# Side-chain requirements of a minibinder for the cyclin-dependent kinases regulatory subunit

The target is a eukaryotic cyclin-dependent kinases regulatory subunit.

Target sequence: MSVKDIYYSDKYYDDEYEYRHVVLPKDIAKLVPKTHLMTENEWRAIGVQQSRGWVHYMVHQPEPHILLFRRPITKT

Starting minibinder sequence: GELERIFDEAVREISEEARRDPEARRLRRLIDRLESVRRSRRADAALVFLWDLARILGRSGVVPLARLVRRYYERYRAVYERLR

This is the structural model for those sequences.
Amino acid sequence: MSVKDIYYSDKYYDDEYEYRHVVLPKDIAKLVPKTHLMTENEWRAIGVQQSRGWVHYMVHQPEPHILLFRRPITKT
Amino acid sequence: GELERIFDEAVREISEEARRDPEARRLRRLIDRLESVRRSRRADAALVFLWDLARILGRSGVVPLARLVRRYYERYRAVYERLR
């Protein structure tokens, strides 16, 4: 179980959201619930470390160990 | 390798199709990220970016380009799963 092996992508953007994906090593991926998208407390509990406001918004079903995050762009 | 060849083709074809589609202009910075993803040489990053790009393009109404990206995602994923 190695939190240091979690991979964090660079961010990418559309007009409304910024996005990031996070790739979990296999031992951590086993902790991802299969029944729901994780809250912030849940993904922090499995070892993901990123700033507040990121929403686990979609499951990539073929590769569930890859977490898809987005948050609203804070701009004027 | 085969994954690199698929992704290189995807970058060329998606970029060309994006130039033909006026609706793709709104998302040019996102589409241009394909080059950065290629340079990363991470197959997992490439796989997920193709997935997300197709979804974002579709949600934003850039449907022909979204379909093209989805076809490359499916090709890439098929090889990715065989090779891991």

All structures here are modeled, and the effects on binding are predictions that no experiment has tested.

## Position 51 and the second helix

The first variant combines L30A in the binder's second helix with W51G in its third, and is expected to hurt binding. Neither it nor the starting design docks convincingly, so contacts cannot explain why. Both mutations remove hydrophobic bulk, and glycine tends to destabilize helices.

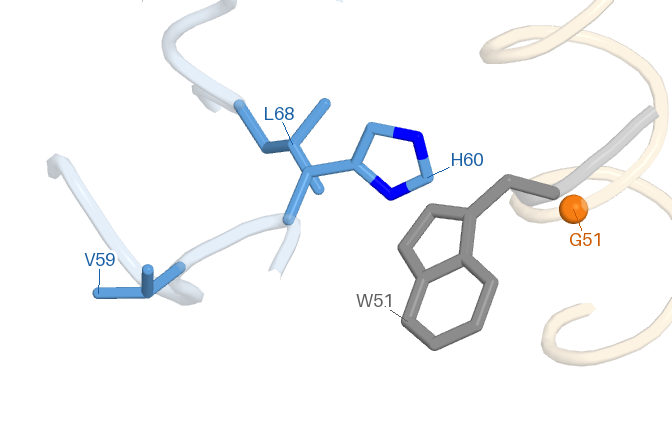
W51G, with the old side chain in gray, the new residue in orange, and target Val59, His60 and Leu68 in blue. Only one of the repeated predictions is pictured each time, with dashes for its possible hydrogen bonds; the text follows the consensus of the predictions, so the two can differ.

Made alone, W51T is also expected to hurt. There is again no reliable pose, but the single change suggests that small, β-branched threonine is a poor substitute for the broad indole ring.

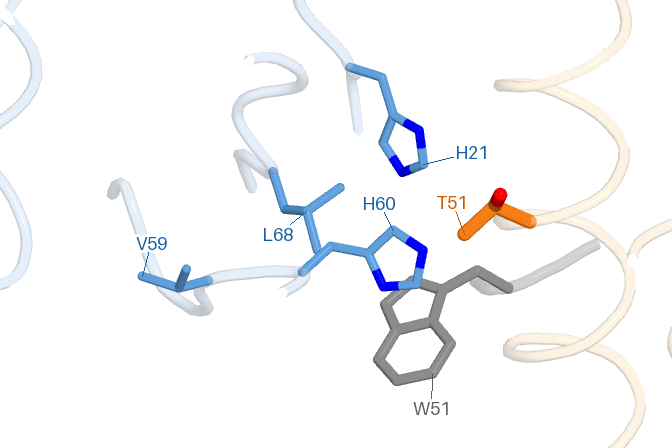
W51T beside target His21, Val59, His60 and Leu68.

Combining R26K in a binder loop with W51Y and R59V in the third helix is likewise expected to hurt. Tyrosine keeps position 51 aromatic, but the placement remains uncertain and the three effects cannot be separated.

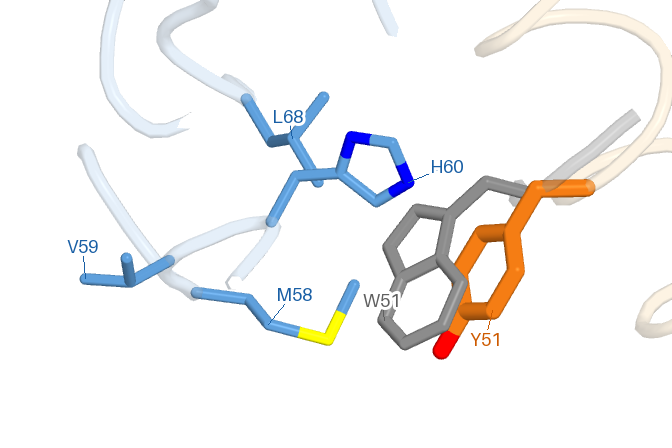
W51Y with target Met58, Val59, His60 and Leu68.

I31V and R33M, both in the second helix, are together expected to help. The binder now takes a defined pose, with its Met33 against target Ser9, Asp10 and Tyr12, while its Val31 makes no lasting contact. Methionine may suit the tyrosine ring, although valine could contribute through the binder's own fold. This variant replaces the starting design as the parent, the best design so far and the basis for further mutations.

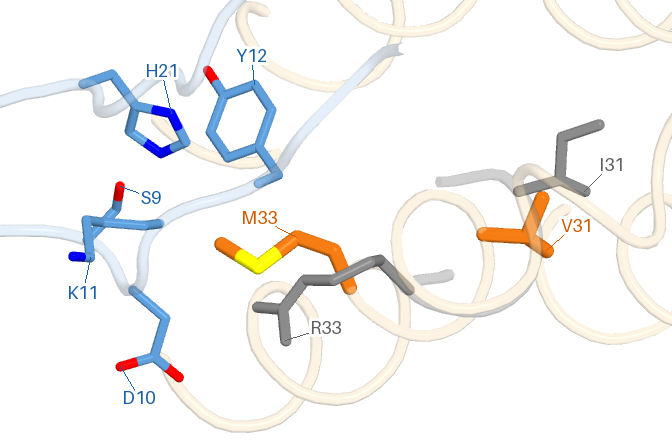
R33M and I31V with target Ser9, Asp10, Lys11, Tyr12 and His21.

## The third helix and its neighbors

In the third helix, D44E is expected to hurt. The parent's Asp44 hydrogen-bonds to target His65 and rests against Ile66, whereas the variant cannot be placed reliably. The charge is unchanged, so the longer side chain presumably fits less well in this parent.

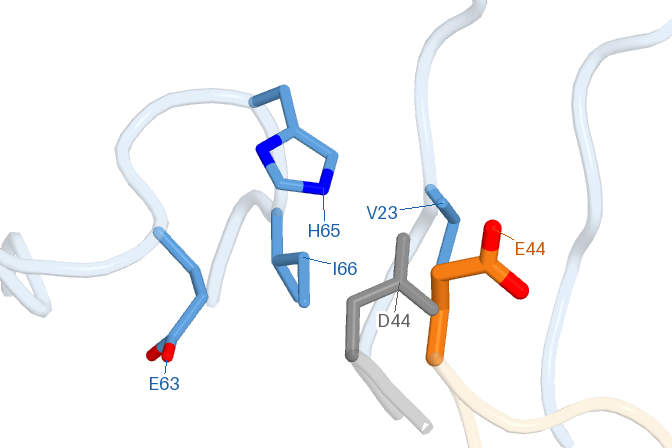
D44E near target Val23, Glu63, His65 and Ile66.

V48I, W51N and R59M, along the same helix, are expected to hurt severely. The defined pose disappears. In the parent, Val48 and Trp51 together cover target Met58, His60, Ile66 and Leu68, and Arg59 forms salt bridges with target Asp14 and Glu16. The variant probably disrupts both nonpolar packing and charge pairing.

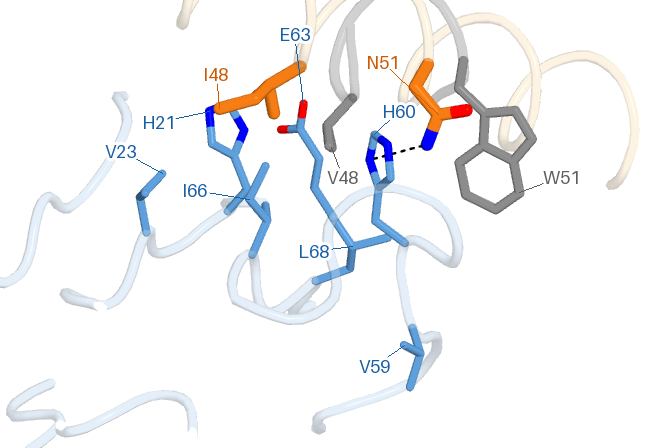
V48I and W51N with target residues including His60, Ile66 and Leu68.

The single third-helix mutation L47Y is expected to help greatly. Where leucine meets only target His60, tyrosine also reaches Pro62 and Glu63, suggesting that the longer, flat ring covers this target loop better. Binder Val48 gains a backbone hydrogen bond to target Glu63, and binder Arg29 settles against target Tyr13, although binder Tyr80 loses its packing with Glu63. The variant becomes the parent.

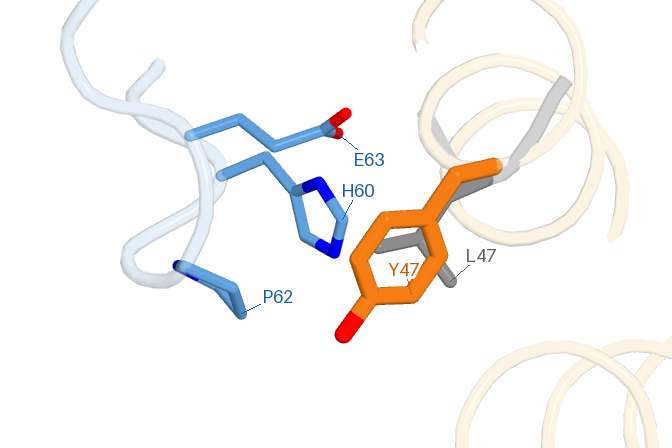
L47Y beside target His60, Pro62 and Glu63.

A variant carrying the loop mutation D21E with W51G and R59D is expected to hurt badly, and it has no dependable pose. The parent's Asp21 has no steady partner, but its Trp51 spans target Met58, Val59, His60 and Leu68. Glycine removes that cover, and aspartate at position 59 would face the acidic target Asp14 and Glu16. Either change could be responsible.

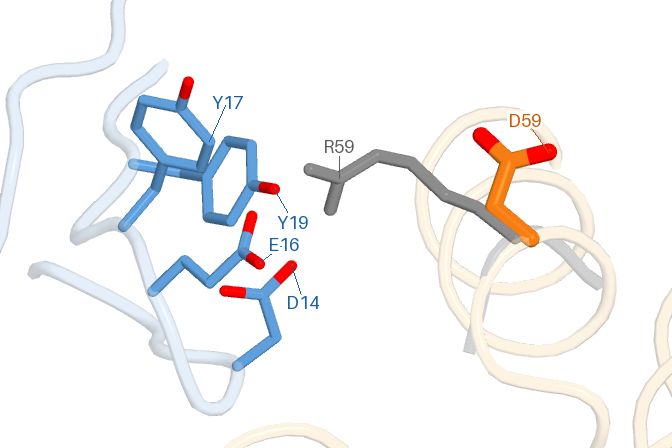
R59D laid onto the parent's pose, with target Asp14, Glu16, Tyr17 and Tyr19.

## The interface around target Tyr7 and Tyr13

Together, L27V in a loop, S40D in the second helix and Y73Q in the fourth are expected to hurt substantially. Binder Asp40 gains a hydrogen bond and packing with target Tyr7, which serine only grazes. However, binder Val27 gives up leucine's contact with target Asp14, and binder Gln73 loses tyrosine's hydrogen bond and packing with target His60. These losses, along with that of the backbone bond at binder Val48, appear to outweigh the gain.

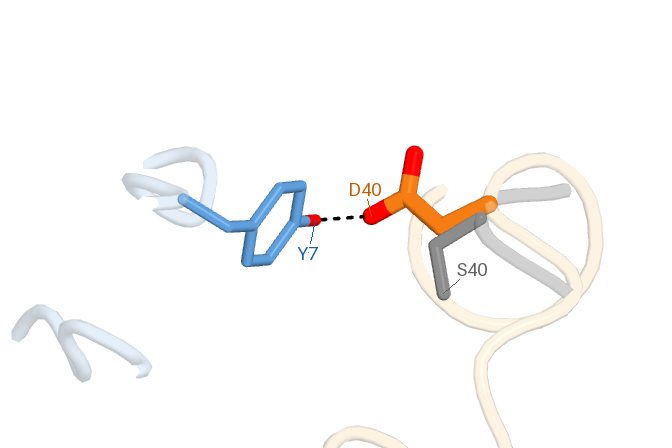
S40D next to target Tyr7.

S40K, joined by D44E and A45L in the third helix, is expected to help. Binder Lys40 and Leu45 both lie against target Tyr7, where the former serine and alanine had only glancing contacts with the target, while binder Arg42 largely withdraws from target Tyr7 and Val23. Binder Glu44 keeps the contact with target Ile66 and hydrogen-bonds to His65, but approaches the like-charged Glu63. Since D44E alone was unfavorable in an earlier parent, packing around Tyr7 is a plausible source of the gain, though no variant isolates it. All three mutations pass into the new parent.

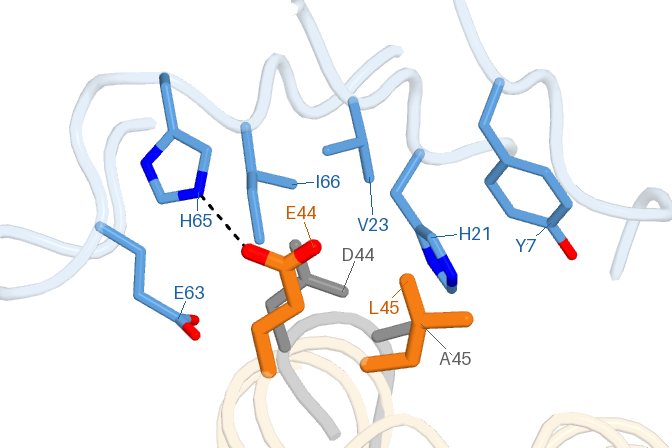
D44E and A45L with target residues including Tyr7, Glu63, His65 and Ile66.

R29A, in the second helix, is expected to hurt sharply. Alanine loses arginine's packing against target Tyr13. The hydrogen bond from binder Ser36 to target Asp10 and the salt bridge from binder Arg59 to target Glu16 also disappear, so the long side chain may steady a wider area.

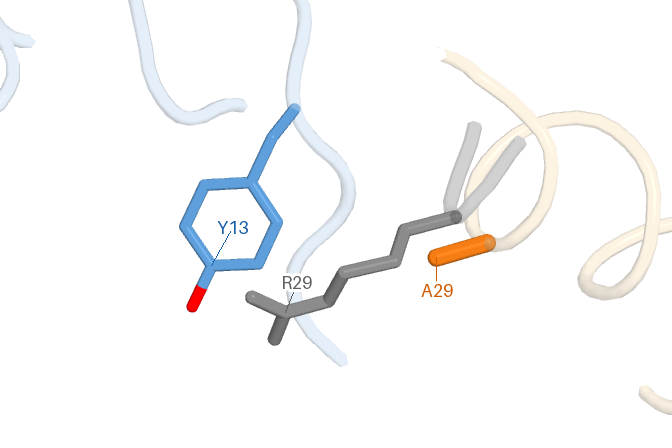
R29A beside target Tyr13.

The combination of R29N, L30F and E44Q is also expected to hurt greatly. Binder Asn29 bonds to the backbone of target Lys11 and touches Tyr12 and Tyr13, while binder Gln44 exchanges a like-charge approach to target Glu63 for a hydrogen bond. Against this, binder Phe30 only brushes target Tyr12, where leucine packed, and binder Ser36, Leu45 and Tyr47 each lose a contact. These mixed changes do not clearly explain so large a penalty.

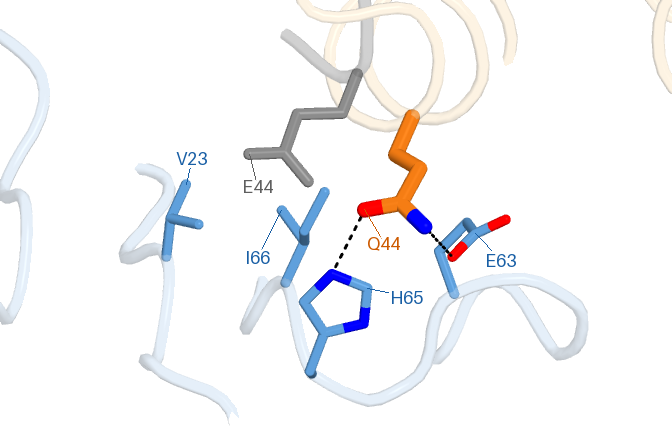
E44Q among target Val23, Glu63, His65 and Ile66.

## Around target Tyr57, and the binder's loops

Reversing a charge in the third helix with R55E is expected to hurt severely. The parent's Arg55 hydrogen-bonds to target Tyr57 and lies along both Tyr57 and Met58. With glutamate no clear pose emerges, perhaps because the shorter, acidic side chain cannot reproduce that arrangement.

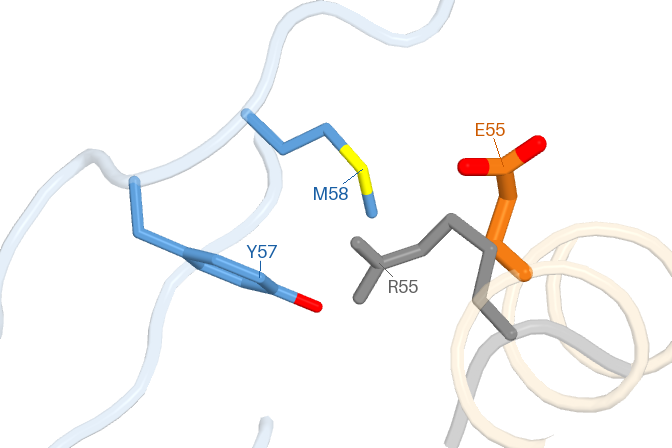
R55E with target Tyr57 and Met58.

Pairing the loop mutation R26N with D52I in the third helix is expected to hurt markedly. Binder Asn26 loses arginine's salt bridge to target Asp15. Binder Ile52 touches target Leu68 but cannot form aspartate's hydrogen bonds to target Tyr12 and Tyr57. With other contacts also lost, the added nonpolar surface seems poor compensation for these polar pairings.

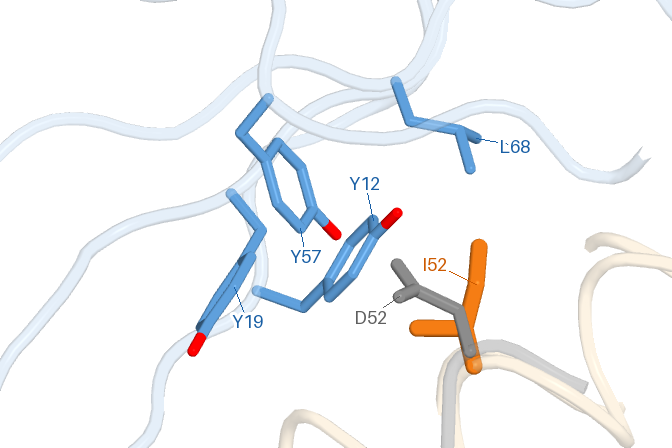
D52I among target Tyr12, Tyr19, Tyr57 and Leu68.

On its own, R55F is expected to hurt greatly. Phenylalanine still meets target Met58 but loses both the packing and the hydrogen bond with Tyr57, and binder Val48 loses its backbone bond to target Glu63. Bulk alone apparently cannot replace arginine's reach and polar tip.

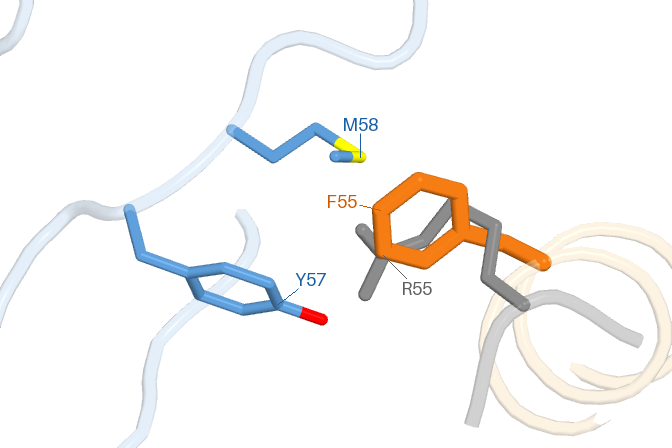
R55F beside target Tyr57 and Met58.

R42V, in the loop before the third helix, is expected to hurt badly. The parent's Arg42 only skims target Tyr7 and Val23, and valine has no steady partner, so local contacts explain little. The loss of hydrogen bonds at binder Ser36 and Val48 suggests an indirect effect on how the flanking helices sit.

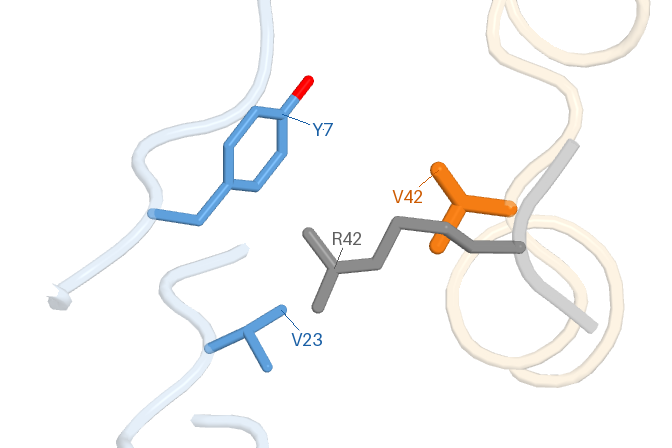
R42V near target Tyr7 and Val23.

Introduced together, L30F, R42I and R55Y are expected to hurt substantially. Binder Phe30 keeps the contact with target Tyr12, while binder Ile42 makes none that lasts. Binder Tyr55 lies against target Tyr57 and Met58 without arginine's hydrogen bond. As with R42V, the bonds from binder Ser36 and Val48 vanish, so position 55 need not be the sole cause.

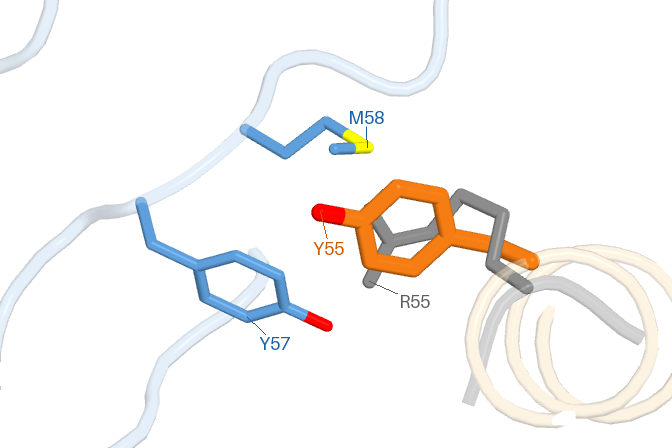
R55Y with target Tyr57 and Met58.

## Contacts from the second and fourth helices

R29F and K40F in the second helix, with Y80N in the fourth, are expected to hurt severely. The model no longer settles on a pose. The parent's Arg29 and Lys40 lie against target Tyr13 and Tyr7, respectively, and rigid rings may fit there less well than flexible chains. Its Tyr80 scarcely reaches target Glu63 but could matter to the binder's fold.

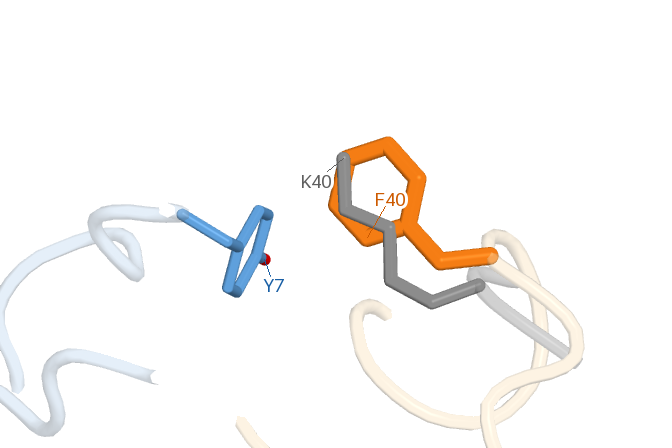
K40F laid onto the parent's pose, beside target Tyr7.

The fourth-helix mutation Y73L is expected to hurt greatly. Leucine loses tyrosine's packing and hydrogen bond with target His60. Binder Leu30 also leaves target Tyr12, and binder Glu44 loses its bond to target His65. New contacts with target Tyr13 and Glu63 apparently do not compensate. Glutamine at position 73 also lost His60, suggesting that the ring and hydroxyl work together.

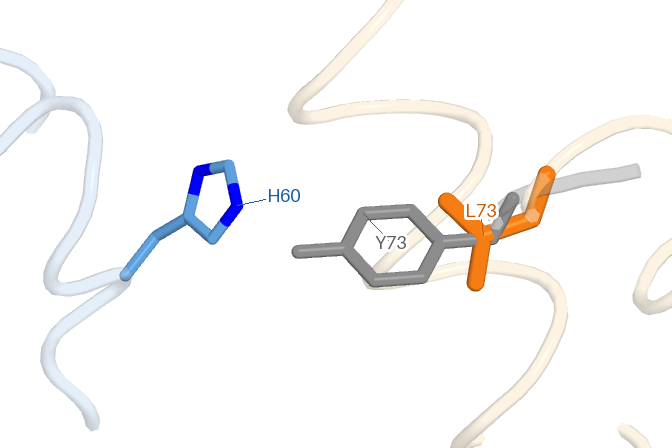
Y73L next to target His60.

## What the target asks of a binder

The best design overall carries I31V, R33M, S40K, D44E, A45L and L47Y. It has a confidently modeled interface and is predicted to bind far better than the starting design.

Final sequence: GELERIFDEAVREISEEARRDPEARRLRRLVDMLESVRRKRRAELAYVFLWDLARILGRSGVVPLARLVRRYYERYRAVYERLR

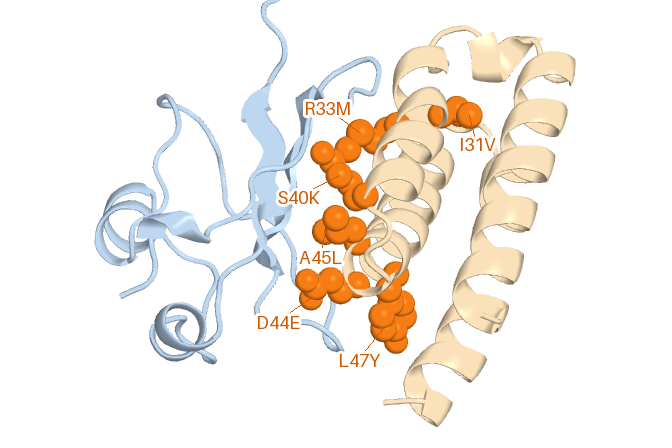
The final complex, with the target in pale blue, the binder in pale orange and side chains that differ from the start as orange spheres.

The predictions favor an interface carried by the binder's third helix. Its nonpolar Val48 and large aromatic Trp51 cover the surface around target His60 and Leu68, and its Tyr47 extends over target His60, Pro62 and Glu63. Binder Tyr73 adds a ring and a hydrogen bond at the same histidine. Binder Phe49 and Ile56 meet target Tyr12, although neither was varied.

Around this center, the models prefer matched polar groups: aspartate at binder position 52 for target Tyr12 and Tyr57, arginine at 55 for target Tyr57, and arginines at 26 and 59 for the acidic stretch from target Asp14 to Glu16. Of these, only position 55 was varied alone. Flexible or aliphatic side chains appear to suit the target's loop tyrosines, with binder Arg29 on Tyr13, binder Leu30 and Met33 on Tyr12, and binder Lys40 and Leu45 on Tyr7.

The predictions argue against shrinking binder Trp51 or Arg29, replacing Tyr73 with a nonaromatic residue, exchanging Arg55 for an acid or a ring, and pointing negative charge at the target's acidic stretch. They also disfavor a β-branched residue at binder position 42, even though that loop position has little direct contact with the target.